User: The target is a YlbF family regulator: MDIVERNVQILVSVIRQSSVYKEYKKQEEILSKQPELKDRVNRFRAGNYLAQREMEREHLFEKMDELVKESEELRKIPEVNAYLDAELALCRLIQKITRELTWGIGLDIPAL

My starting minibinder is: MSEEELEKRKEKKRELIGFSFLYKVADEMKKIMEETGGPLSDEEVGIALIRAQKEVERLESLLN

Co-folded model of the target and the binder:
């Protein structure tokens, strides 16, 4: 095992031991015990992604107003609110790590 | 609408963009696999992460 691989495995271990990761796994497990509710949440998540992918037009942010309202209704259910908070926190942790890696390497990926 | 209300609405939209990050990674990975015809290399997974992160940043900048 080379030095880079060893340090990557250490980073993965640190992430898996973080409170952010542990909270996400906990809330994912809790929500998974309610399949119909998990399905509602997953339809919302997929719809949110598809809007962003397909609606790079001037109307995207109007559509997002509708999605915000849907999110607020879903969050009235405590298990959903906890899950969405935990998922966002994990997404932000991974985004931070990705930014720091790309900054440190100086990788230039042109915008298309 | 007040400045406070506008900023609150922007933050909620920023959260929606954040939620989509892992879906964006999965989509970039699928695109690369279709182009190459094979499983992803470790480098290609890294490229997918970087592209997804840049798309999140682009969308967040459009909110401002």

Where do they meet?

Model: The binder's first helix lies against a helical target surface, where hydrophobic Phe61, Met64, Val68 and Leu88 mix with polar Gln52, Arg92 and Gln95. Its second helix adds further contacts. All structures and outcomes here are computed, not measured. Each trial edits the template, the best binder so far.

User: I only have budget for variants predicted to bind better. Binder Gly18 grazes target Leu88, Cys91 and Arg92. Does Gly18Glu qualify?

Model: It qualifies; predicted binding goes up, making this the template. Glu18 meets target Gln95 and, with binder Glu11, forms salt bridges to target Arg92, replacing that arginine's earlier partners. Having a side chain that reaches the target probably helps.

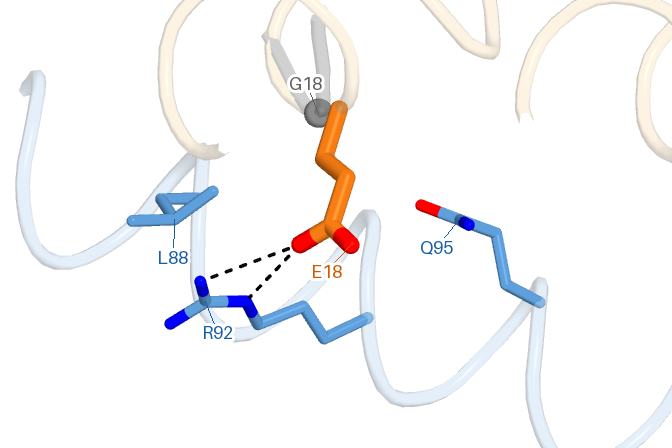
Gly18Glu (old side chain gray, new orange) beside target Leu88, Arg92 and Gln95 (blue). In every panel, a dashed line is a polar contact in that particular model; some don't hold up in repeat predictions, and the text doesn't count them.

User: Which direction does binding move with Glu18Leu, which gives up that salt bridge?

Model: Nowhere; the prediction stays about flat, so Glu18 remains. Leucine rests against target Leu88, Cys91, Arg92 and Gln95, suggesting that packing can substitute for charge pairing.

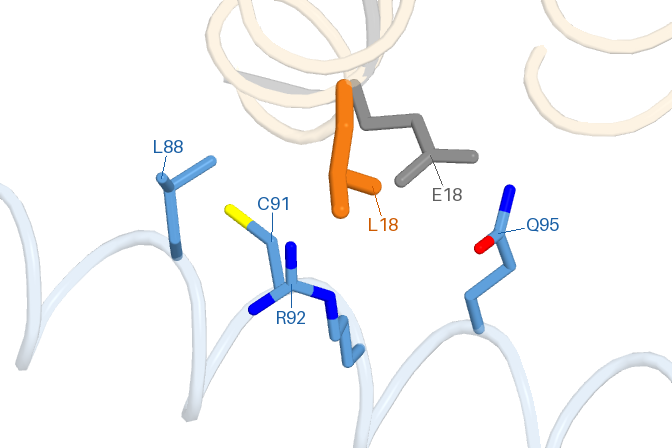
Glu18Leu beside target Leu88, Cys91, Arg92 and Gln95.

User: Binder Tyr23 touches target Arg45 and Tyr49; binder Ile47 has no lasting contact. Would you expect Tyr23Phe + Ile47Tyr to loosen the hold?

Model: No, the predicted hold is about unchanged, and the template stands. Phe23 keeps both partners, so the hydroxyl seems dispensable. Tyr47 finds no partner.

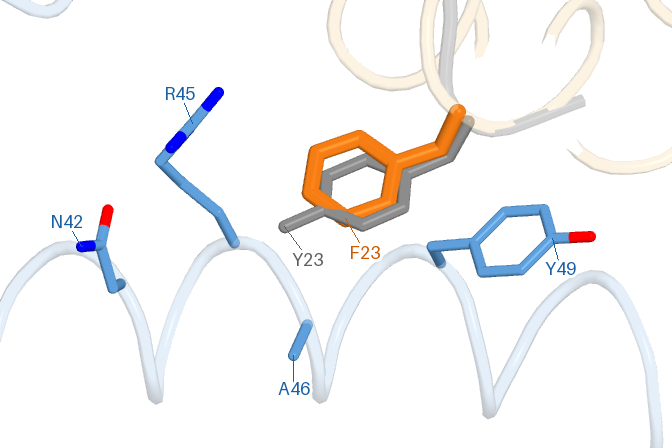
Tyr23Phe beside target Arg45, Ala46 and Tyr49.

User: Binder Glu11 pairs with target Arg92. Binder Leu16 nestles among target Met64, Leu67 and Val68, its backbone hydrogen-bonding to Asn48 and Gln52. Give me a call on Glu11Asp + Leu16Phe: keep, cut, or indifferent?

Model: Cut; predicted binding worsens. The binder's placement is too uncertain to describe contacts. The ring may crowd its pocket, or the shorter acid may reach poorly.

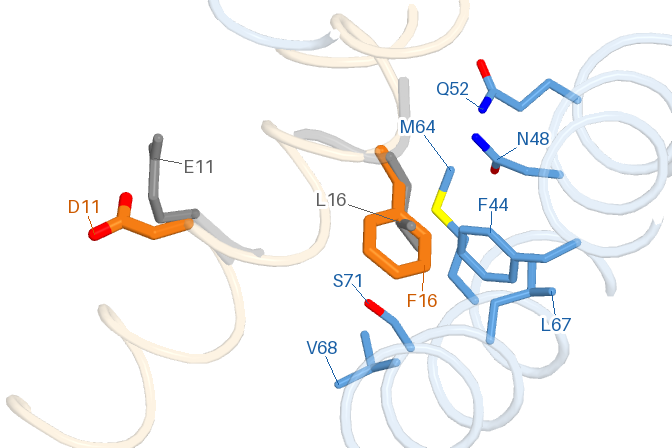
Glu11Asp + Leu16Phe, with target Asn48, Met64, Leu67 and Val68.

User: Binder Leu22 touches target Cys91, and binder Lys54 brushes target Ile109. Does Leu22Phe + Lys54Glu qualify for my budget?

Model: It doesn't; predicted binding is flat. Phe22 adds target Leu90 and Ile94, and Glu54 settles against Ile109, but the extra contact brings no evident benefit.

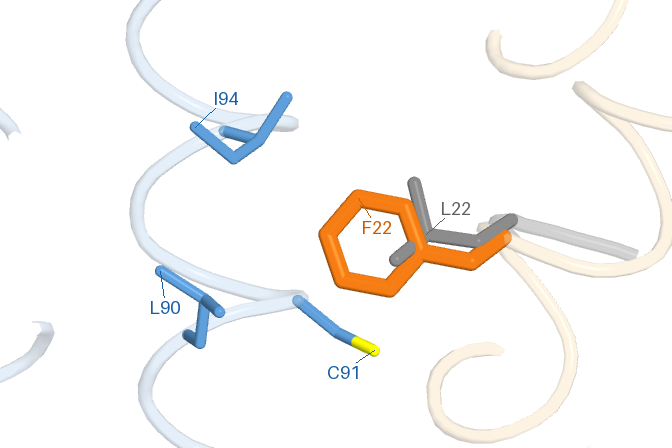
Leu22Phe beside target Leu90, Cys91 and Ile94.

User: Binder Ile17 leans on target Met64, and binder Leu49 skims target Thr98. Which way does binding move with Ile17Lys + Leu49Phe?

Model: Downward in the prediction, with no reliable bound arrangement. A charge beside hydrophobic Met64 could be costly, though the larger Phe49 might also be responsible.

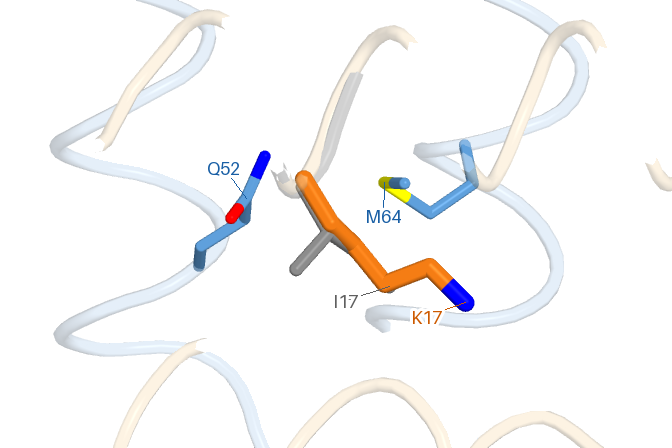
Ile17Lys beside target Gln52 and Met64.

User: Binder Phe19 lies against target Leu84 and Leu88. Would you expect Phe19Ser to loosen the hold?

Model: No, the predicted hold tightens greatly, and this becomes the template. Ser19 retains Leu88, binder Ile17 reaches target Gln52, and binder Gln53 hydrogen-bonds to target Gln95. Removing the bulky ring may let both helices seat better.

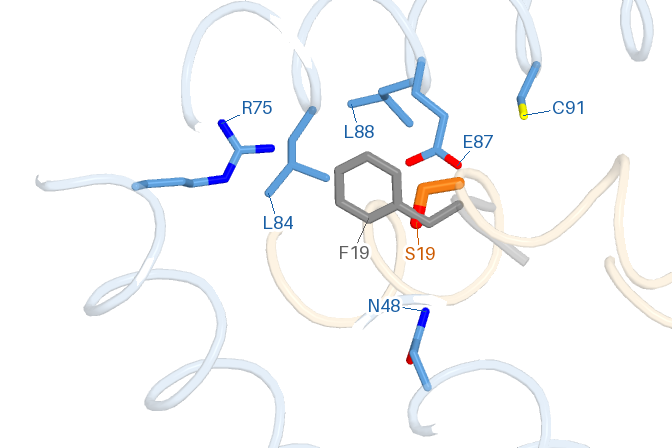
Phe19Ser beside target Leu84, Glu87 and Leu88.

User: Glu11Thr removes an acid that pairs with target Arg92. Keep, cut, or indifferent?

Model: Indifferent; modelled binding is flat, so Glu11 stays. Thr11 makes no lasting contact, suggesting this salt bridge is expendable, perhaps because binder Glu18 also pairs with Arg92.

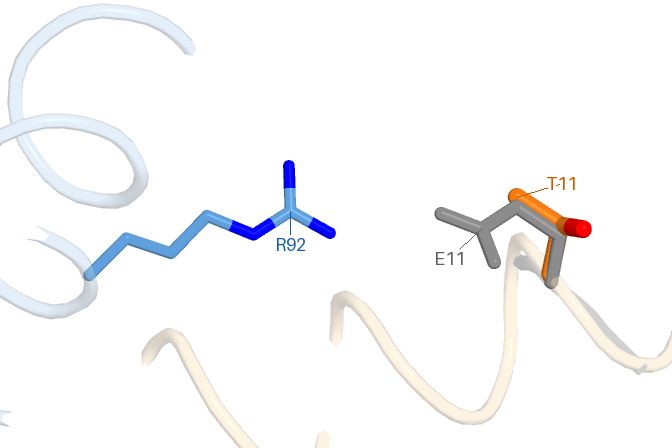
Glu11Thr beside target Arg92.

User: Binder Glu15 rests on target Leu88. Does Glu15Lys earn a place in my budget?

Model: It doesn't; predicted binding is level. Lysine also touches Leu88, so this contact probably depends on the side chain's carbon stem more than its charge.

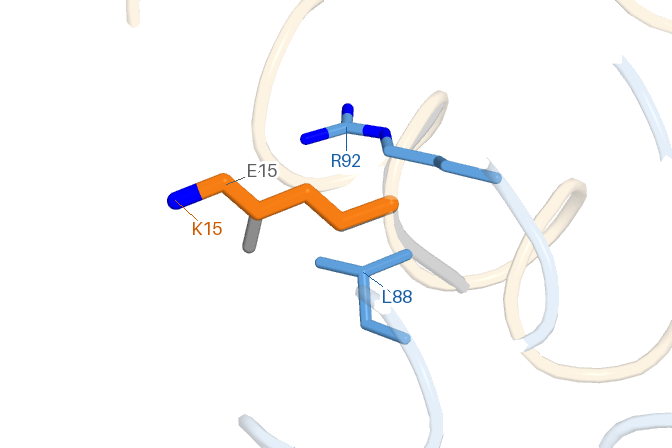
Glu15Lys beside target Leu88 and Arg92.

User: Binder Ser19 touches target Leu88; binder Gln53 meets target Gln95 and Arg99. Which direction does binding move with Ser19Trp + Gln53Leu?

Model: Downward, as computed. Trp19 spreads across target Phe44, Arg45, Leu84 and Leu88 and hydrogen-bonds to Glu87. However, Leu53 cannot hydrogen-bond to Gln95, and binder Ser20 loses target Tyr49. Either renewed bulk or the missing bond could explain the drop.

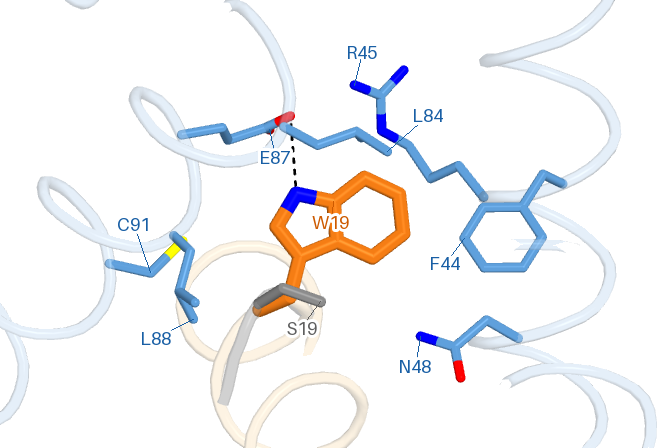
Ser19Trp beside target Phe44, Arg45, Leu84, Glu87 and Leu88.

User: Binder Leu49 only grazes target Ile94 and Thr98. Would you expect Leu49Gly to loosen the hold?

Model: Yes, the modelled hold loosens. Gly49 still brushes Thr98, but contacts elsewhere disappear, including binder Leu63 with target Phe61. Flexible glycine may destabilize the second helix.

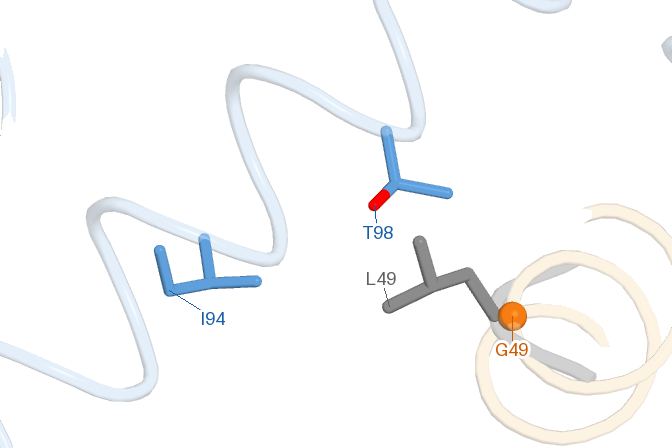
Leu49Gly beside target Ile94 and Thr98.

User: Binder Leu16 occupies the pocket by target Leu67, and binder Glu18 pairs with target Arg92. Your call on Leu16Phe + Glu18Asp: keep, cut, or indifferent?

Model: Cut; predicted binding worsens sharply. Asp18 keeps the salt bridge and Phe16 adds target Phe44 and Ser71, but binder Lys12 loses target Val68 and Glu72. Both Phe16 variants fare poorly, suggesting crowding, though neither isolates that edit.

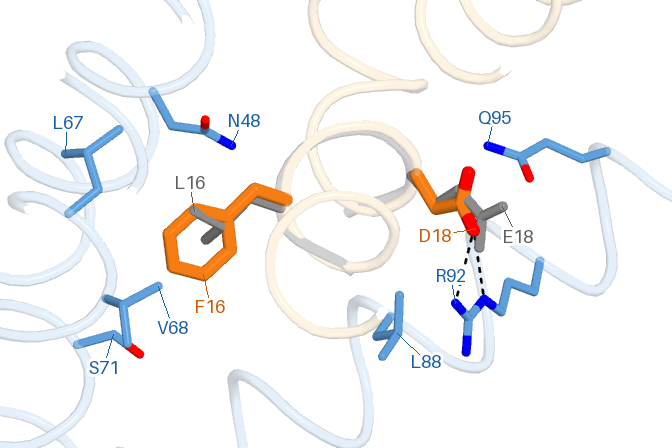
Leu16Phe + Glu18Asp beside target Leu67, Val68, Ser71, Arg92 and Gln95.

User: Neither binder Asp42 nor Gly46 touches the target consistently. Does Asp42Ser + Gly46Ile qualify for my budget?

Model: It qualifies; predicted binding rises, giving a new template. Ser42 just brushes target Glu5 and Val8, Ile46 finds no partner, and binder Leu22 gains target Leu90 and Ile94. Removing an acid near Glu5 or replacing a helical glycine might help; their effects aren't separated.

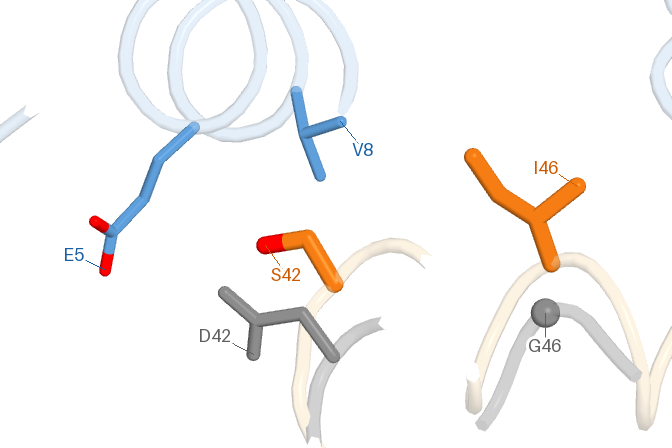
Asp42Ser + Gly46Ile, with target Glu5 and Val8.

User: Binder Leu16 and Ile17 both contact target Met64. Where does binding go with Leu16Met + Ile17Lys?

Model: Steeply downward in the prediction. Met16 keeps its backbone bonds and gains target Phe44 but loses Met64 and Val68, while Lys17 hardly reaches Met64. Together they probably disrupt the hydrophobic fit.

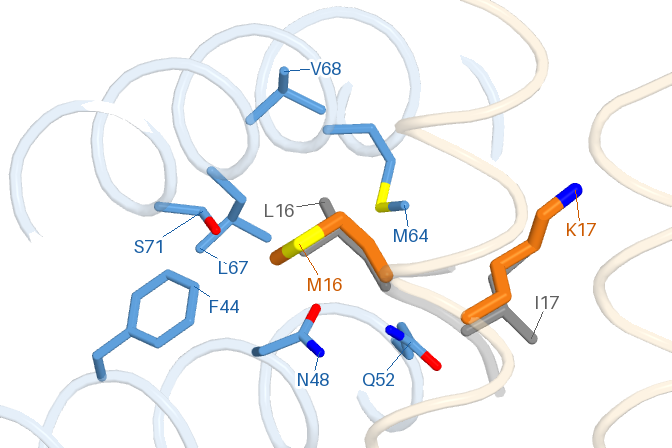
Leu16Met + Ile17Lys beside target Phe44, Gln52, Met64 and Val68.

User: Binder Lys13 touches target Met64 and forms a salt bridge with Asp65; binder Tyr23 meets target Arg45 and Tyr49. Would you expect Lys13Ile + Tyr23Pro to loosen the hold?

Model: No, the predicted hold is about the same, and the template stays. Ile13 lies against target Phe61 and Met64, Pro23 keeps only Tyr49, and binder Ser20 loses its hydrogen bond to target Gln52. Gains and losses may cancel.

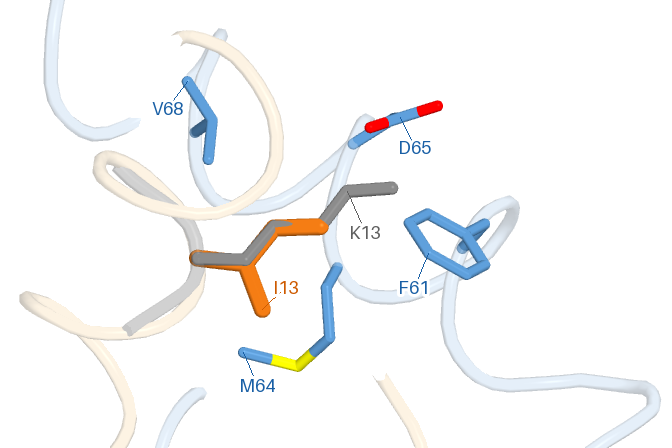
Lys13Ile beside target Phe61, Met64 and Asp65.

User: From those same Lys13 and Tyr23 contacts, give me a call on Lys13Ile + Tyr23Phe: keep, cut, or indifferent?

Model: Keep; predicted binding improves, and this becomes the template. Ile13 again meets target Phe61 and Met64, while Phe23 retains both Arg45 and Tyr49. Only position 23 differs from the previous variant, so phenylalanine outperforms proline, plausibly by preserving packing and helix shape. The gain over the old template belongs to the pair.

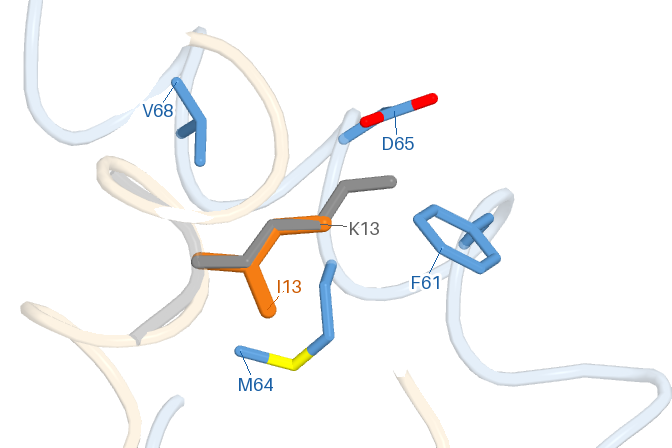
Lys13Ile with target Phe61, Met64, Asp65 and Val68.

User: Binder Lys54 skims target Ile109. Does Lys54Gln qualify for my budget?

Model: It doesn't; computed binding is flat. Gln54 touches Ile109 just as lightly, so this position seems peripheral.

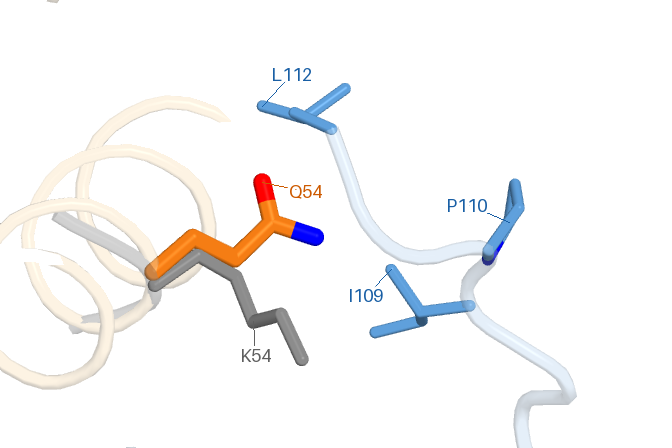
Lys54Gln beside target Ile109, Pro110 and Leu112.

User: Which design comes out best overall?

Model: The one carrying Lys13Ile + Gly18Glu + Phe19Ser + Tyr23Phe + Asp42Ser + Gly46Ile, predicted to bind far better than the start, with a confidently modelled interface: MSEEELEKRKEKIRELIESSFLFKVADEMKKIMEETGGPLSSEEVIIALIRAQKEVERLESLLN

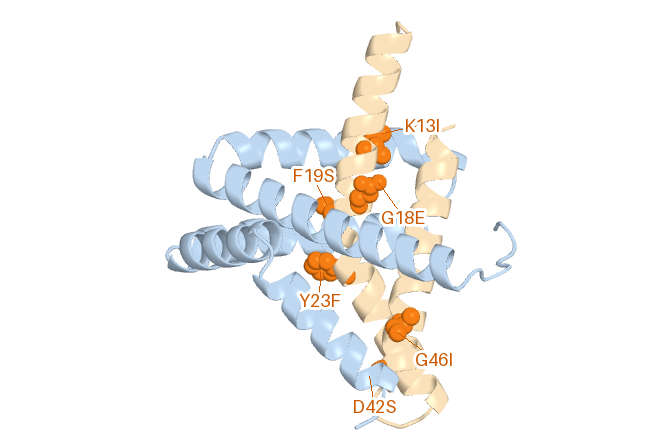
The final complex, with the target pale blue, the binder pale orange and side chains changed from the start as orange spheres.

User: What does this target want from a binder?

Model: The predictions favor aliphatic side chains at binder positions 13, 16 and 17, around target Gln52, Phe61, Met64 and Val68. Position 18 suits glutamate or leucine reaching target Arg92 and Gln95, while a small serine at 19 gives the largest gain. Binder Phe21 and Leu22 cover target Cys91 and Ile94, and an aromatic ring at 23 suits target Arg45 and Tyr49. In the binder's second helix, they favor Ser42 with Ile46, leucine at 49, and possibly Gln53 for its hydrogen bond.

They disfavor bulky rings at 19 and glycine at 49. Phenylalanine or methionine at 16 and lysine at 17 also look risky, though only combined edits support that. Extra contacts alone don't reliably improve predicted binding; a side chain that lets its neighbors settle appears to matter more.